Student: How does a small helical binder grip a site where hydrophobic side chains lie among charges and exposed backbone groups? The target is a cupin type-2 domain-containing protein from Flavobacteriaceae.

Target sequence: MYQINDTIKNQAFNKLQVSKLNDGPAETLLISLEKDATFPEHTAPRDAQIIVLEGEINFHINSEVYPIKTHQDFKFPKDIPHWVKAMENSKFLIIR

Starting binder: DENEKERKYKFILNIVKQLFENYINEGESFDDFFEEVVNIVKFILDIDEEDEEELREMVYDIIEKIEEEYKKR

Backbone model:
Amino acid sequence: MYQINDTIKNQAFNKLQVSKLNDGPAETLLISLEKDATFPEHTAPRDAQIIVLEGEINFHINSEVYPIKTHQDFKFPKDIPHWVKAMENSKFLIIR
Amino acid sequence: DENEKERKYKFILNIVKQLFENYINEGESFDDFFEEVVNIVKFILDIDEEDEEELREMVYDIIEKIEEEYKKR
Repeated sequence: MYQINDTIKNQAFNKLQVSKLNDGPAETLLISLEKDATFPEHTAPRDAQIIVLEGEINFHINSEVYPIKTHQDFKFPKDIPHWVKAMENSKFLIIR
Repeated sequence: DENEKERKYKFILNIVKQLFENYINEGESFDDFFEEVVNIVKFILDIDEEDEEELREMVYDIIEKIEEEYKKR
């Protein structure tokens, strides 16, 4: 049965919130990051893509900062440490 | 390896610390908060089922440690 999913619309801002939207061959995660909250430093298990649905985040990797805004995307490699700070309430996808 | 385990520990610690104040102030049950943290870490770090028990032990220990530190304030 095909269904419309409202998770992106309804996921609240409460520091860091995470949902898995898709677990097929490619995995899709939904991140809600409250203004000034952080997505702590970690590595991805596979090459990944961020797509910002709303807000603005600062993506930190290799001592560089990439501001990613609404409707922008950014690709980054597996196994490289990175972390994120939300400059405003932000929702973004991680596709990997 | 030992460096990967330490990075995982630090990641979990930062997740718990960031969420802890709301957990305490909103009266969330320990079990609900525990499962929330486990899910966040499991999804982000892509933890396999075979490693989930070790993850759960680490999360439990970290939350308990932070609760104990909070009570001493």

Tutor: It has to cover nonpolar surface while giving partners to the polar groups it takes out of water. Here the binder's first two helices face the target's strands and loops. All structures and binding changes we discuss are computed, not measured. Each mutant is made from the best design so far, the incumbent, and compared with it.

Student: What happens with L19->F in helix 1, plus I40->A and I44->L in helix 2?

Tutor: Computed binding goes down sharply. F19 reaches beyond target K15 to L16 and A37, but A40 only grazes target V18, and L44 loses target H42. Hydrogen bonds to target N14 and Q17 also disappear. This mutant alone cannot single out a culprit.

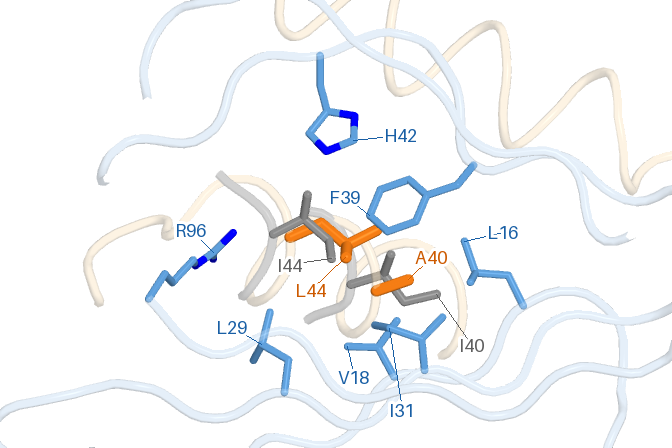
I44->L and I40->A near target V18, F39 and H42, with old side chains gray, new ones orange and target residues blue. In every panel, a dashed line is a polar contact in that particular model; the text follows the consensus of the predictions, so the two can differ.

Student: And F11->M, in helix 1?

Tutor: It scores far below the incumbent. The phenylalanine rests against target F39, P40 and H42; methionine keeps only H42, and the binder shifts. A flexible chain probably cannot replace the ring's broad, rigid face.

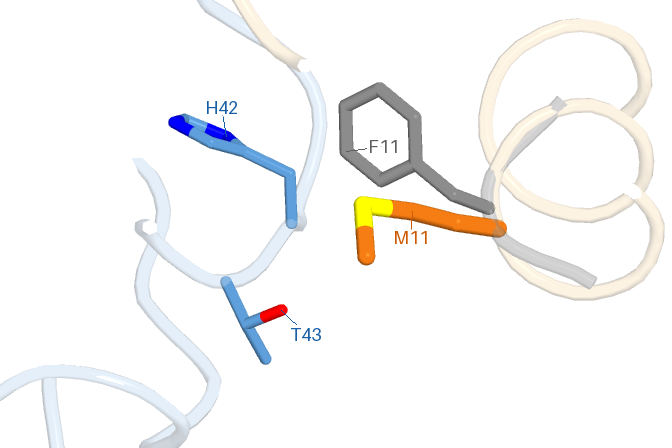
F11->M near target H42 and T43, with the old binder laid onto the new pose.

Student: What about F11->W, F43->Y and D46->A together?

Tutor: They are predicted to impair binding greatly. W11 meets target E41 and H42 but leaves F39 and P40. Y43, in helix 2, keeps the old contacts and adds target S19. In the following loop, A46 escapes the like charge of target E27 but forfeits a salt bridge to target R46. Their effects cannot be separated.

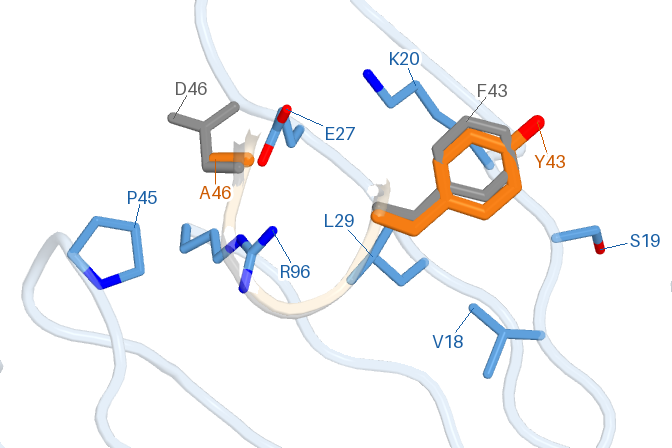
F43->Y and D46->A near target V18, K20, E27 and P45.

Student: What does F43->E do?

Tutor: It is predicted to be tolerated, with no clear gain, so the incumbent stays. The ring lies against target V18 and K20; glutamate gives up V18 but forms a salt bridge with K20. Charge pairing may offset the lost hydrophobic contact.

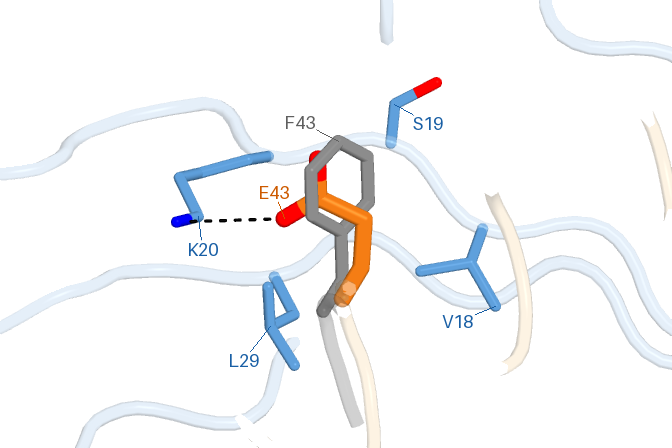
F43->E beside target V18, S19, K20 and L29.

Student: And E54->A, in helix 3?

Tutor: Computed binding is about unchanged. Neither side chain makes lasting contact with the target, which plausibly explains it.

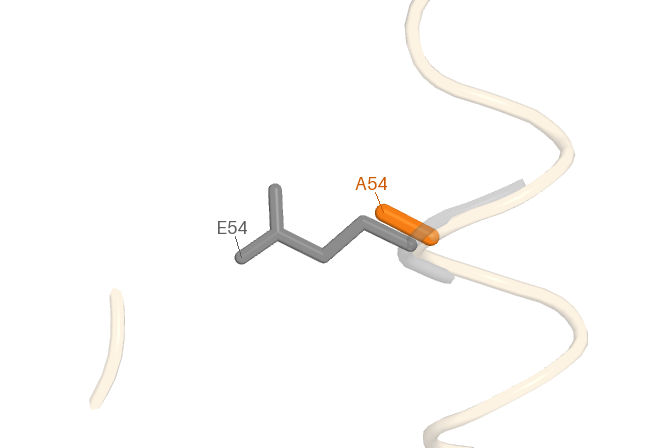
E54->A, with no target residue close enough to draw.

Student: How does I44->M fare?

Tutor: It scores below the incumbent. Methionine retains target F39, H42 and the backbone hydrogen bond to R96, but trades V18 for L29. A compact, branched side chain may suit the surface beside V18 better.

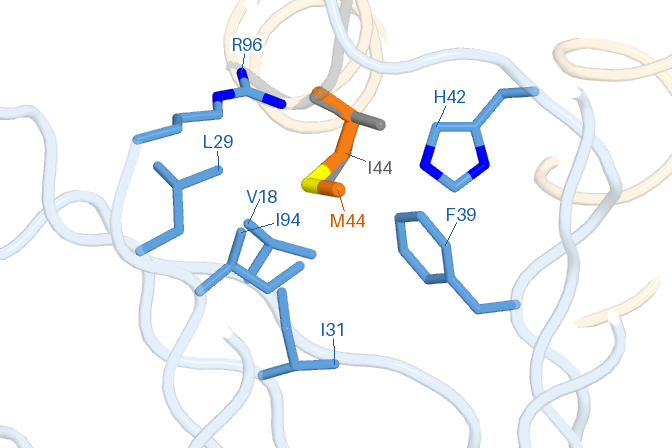
I44->M among target V18, L29, F39, H42 and R96.

Student: And its helix 2 neighbour, with L45->R?

Tutor: That is predicted to be damaging. Leucine only brushes target H42 and T43; arginine does likewise and also approaches R96, perhaps bringing positive charges too close. Binder E36 also loses its hydrogen bond to target Q17.

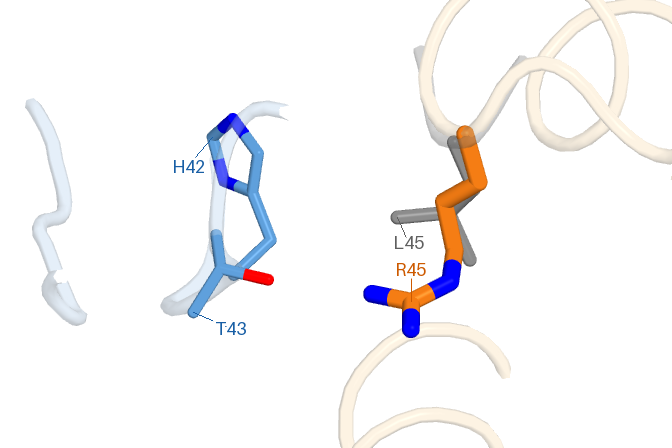
L45->R beside target H42 and T43.

Student: What about I44->L alone?

Tutor: It scores about level with the incumbent and is not kept. Leucine exchanges target H42 for L16 while holding V18 and F39. The earlier loss with this swap therefore probably involves L19->F, I40->A or the combination.

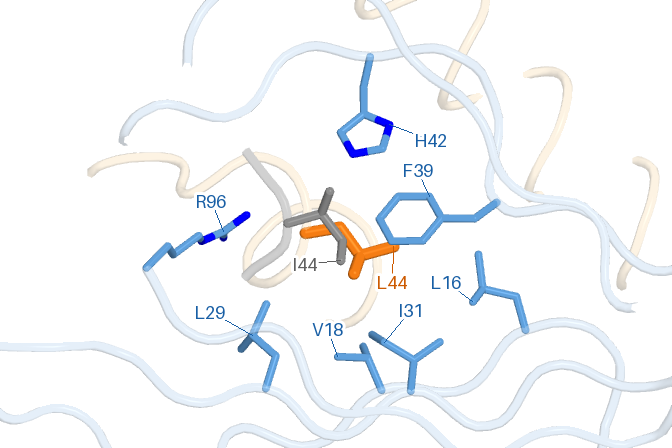
I44->L among target L16, V18, F39 and H42.

Student: And F43->I?

Tutor: It is predicted to improve binding, and this mutant becomes the incumbent. Isoleucine keeps target V18 and the backbone bond to R96, and contacts L29 in place of K20. A branched aliphatic group may nest better against valine and leucine. Binder Q18 gains a hydrogen bond to target T38, but so it does in several mutants that score no higher.

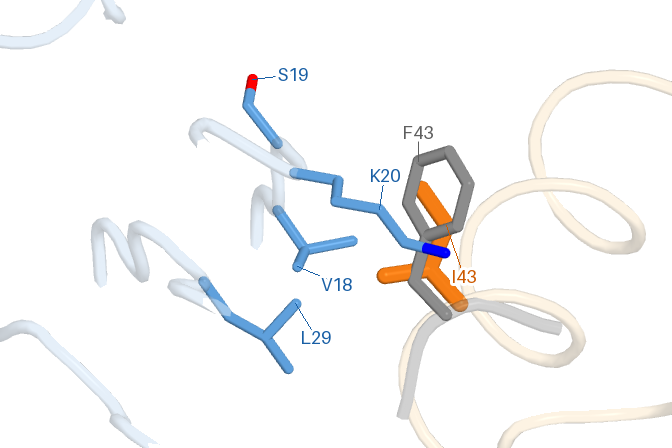
F43->I beside target V18, S19, K20 and L29.

Student: With I43 in place, what does Q18->H in helix 1 do?

Tutor: Computed binding goes down steeply. Glutamine hydrogen-bonds to both the backbone and side chain of target T38; histidine keeps only the backbone bond. The bond from binder E36 to target Q17 goes too. The flexible amide likely fits a geometry that the ring cannot.

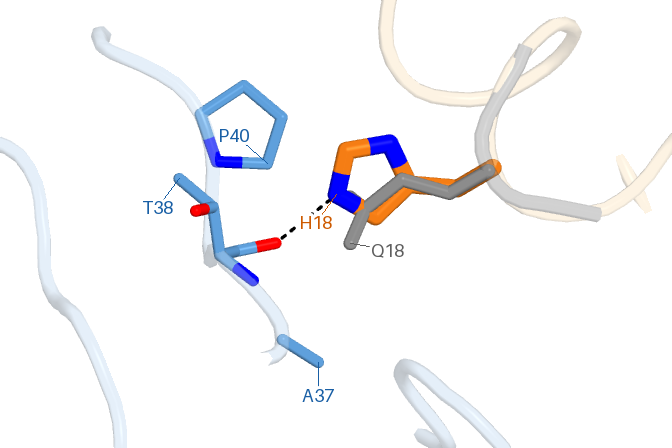
Q18->H near target A37, T38 and P40.

Student: And E36->Q, in helix 2?

Tutor: It is predicted to be tolerated, without displacing the incumbent. The hydrogen bond to target Q17 fades to a glancing contact. Binder Q18 also loses its bond to the side chain of target T38, and binder I40 leaves target V18. So those hydrogen bonds seem dispensable here, and their loss does not fully explain the histidine result.

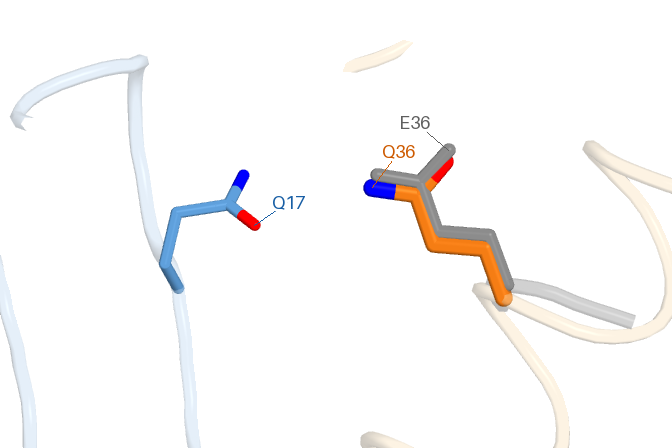
E36->Q beside target Q17.

Student: What about L45->S?

Tutor: It is predicted to impair binding. In this incumbent, leucine leans on target H42, whereas serine has no stable contact. Together with the arginine result, that suggests a preference for a nonpolar side chain.

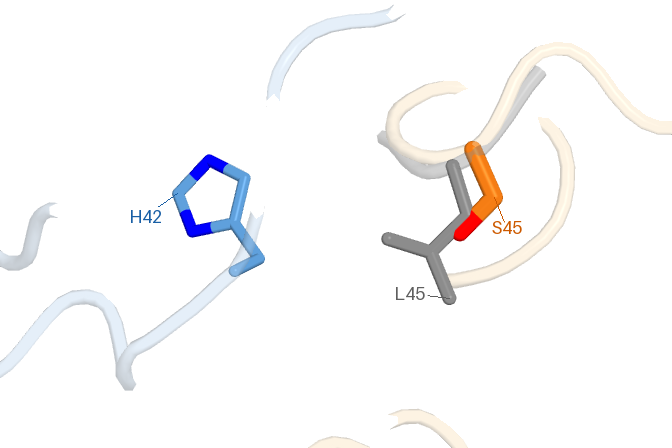
L45->S beside target H42.

Student: How does F11->M fare in this background?

Tutor: It again scores far below the incumbent. Methionine touches target H42 and T43, abandoning F39 and P40, and binder Q18 no longer hydrogen-bonds to target T38. The phenylalanine may help position the whole of helix 1.

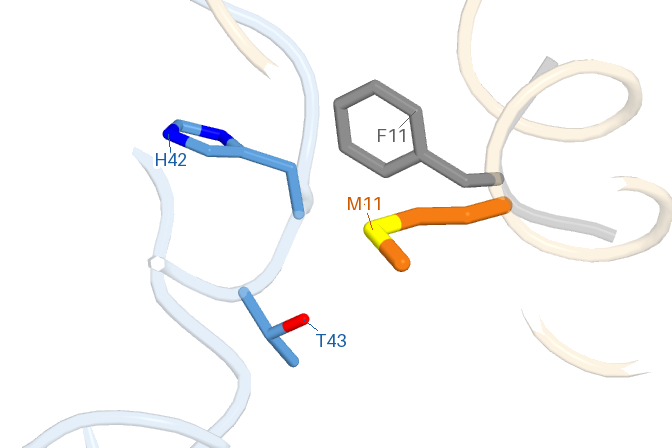
F11->M near target H42 and T43, with the old binder laid onto the new pose.

Student: And I15->T, I44->V and Y70->V together?

Tutor: Computed binding goes up, and all three swaps pass into the new incumbent. T15, in helix 1, has less contact with target P40 than isoleucine does. V44 preserves the contacts with target V18, F39, H42 and R96. Position 70, in helix 3, has no persistent target contact either way. These contacts do not explain the gain, and no single swap can take credit.

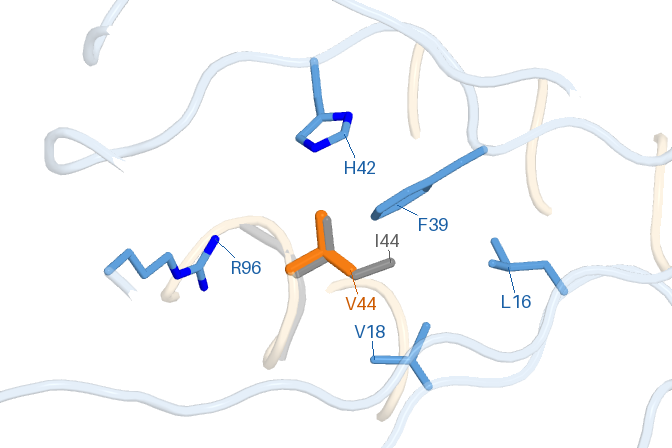
I44->V among target L16, V18, F39, H42 and R96.

Student: What does N22->G, in helix 1, do?

Tutor: Computed binding stays about the same, and asparagine remains. Glycine gives up a hydrogen bond to target N14 and contact with K15. Such polar contacts may be worth little when water can substitute.

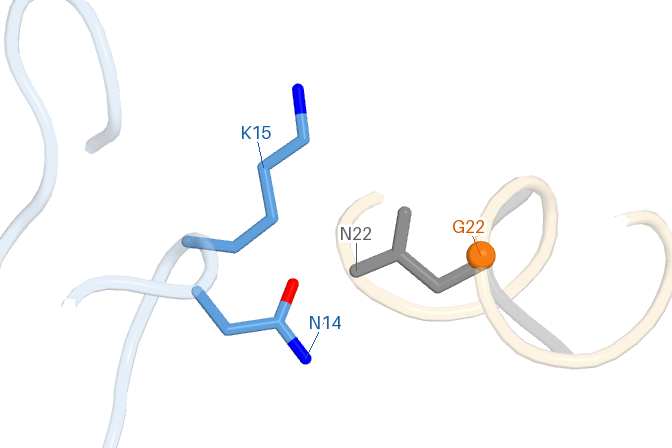
N22->G near target N14 and K15.

Student: And F33->V, in helix 2?

Tutor: It scores below the incumbent. Neither residue steadily engages the target, so the effect is probably indirect: the ring may support the binder's own fold. Contacts shift elsewhere, with binder D46 leaving target P45.

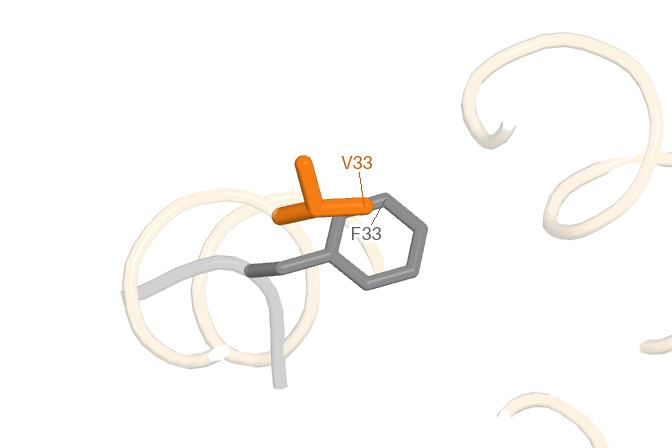
F33->V, with no target residue close enough to draw.

Student: Which design is best overall?

Tutor: The one carrying I15->T, F43->I, I44->V and Y70->V. Its computed binding is far above that of the start, and its interface is predicted with confidence.

Final binder: DENEKERKYKFILNTVKQLFENYINEGESFDDFFEEVVNIVKIVLDIDEEDEEELREMVYDIIEKIEEEVKKR

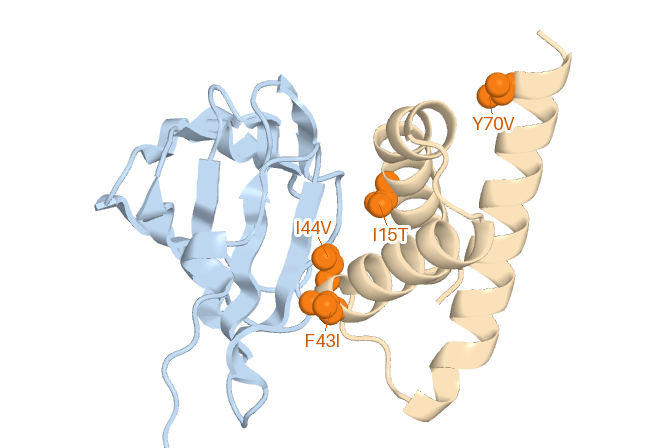
The final complex, with the target pale blue, the binder pale orange and side chains that differ from the start as orange spheres.

Student: So what does this target want from a binder?

Tutor: The predictions favor phenylalanine at binder position 11, against target F39, P40 and H42, and glutamine at 18, hydrogen-bonded to target T38. On helix 2 they favor branched hydrophobic residues around target V18: isoleucine at 43, reaching target L29, and isoleucine, leucine or valine at 44, though valine appears only alongside other swaps. The backbone at both positions bonds to target R96. Leucine at 45 and phenylalanine at 33 are worth keeping, while positions 22, 36 and 54 look more forgiving.

The predictions argue against methionine at 11 or 44, histidine at 18, arginine or serine at 45, and shrinking binder F33 to valine, even though it makes no steady contact with the target.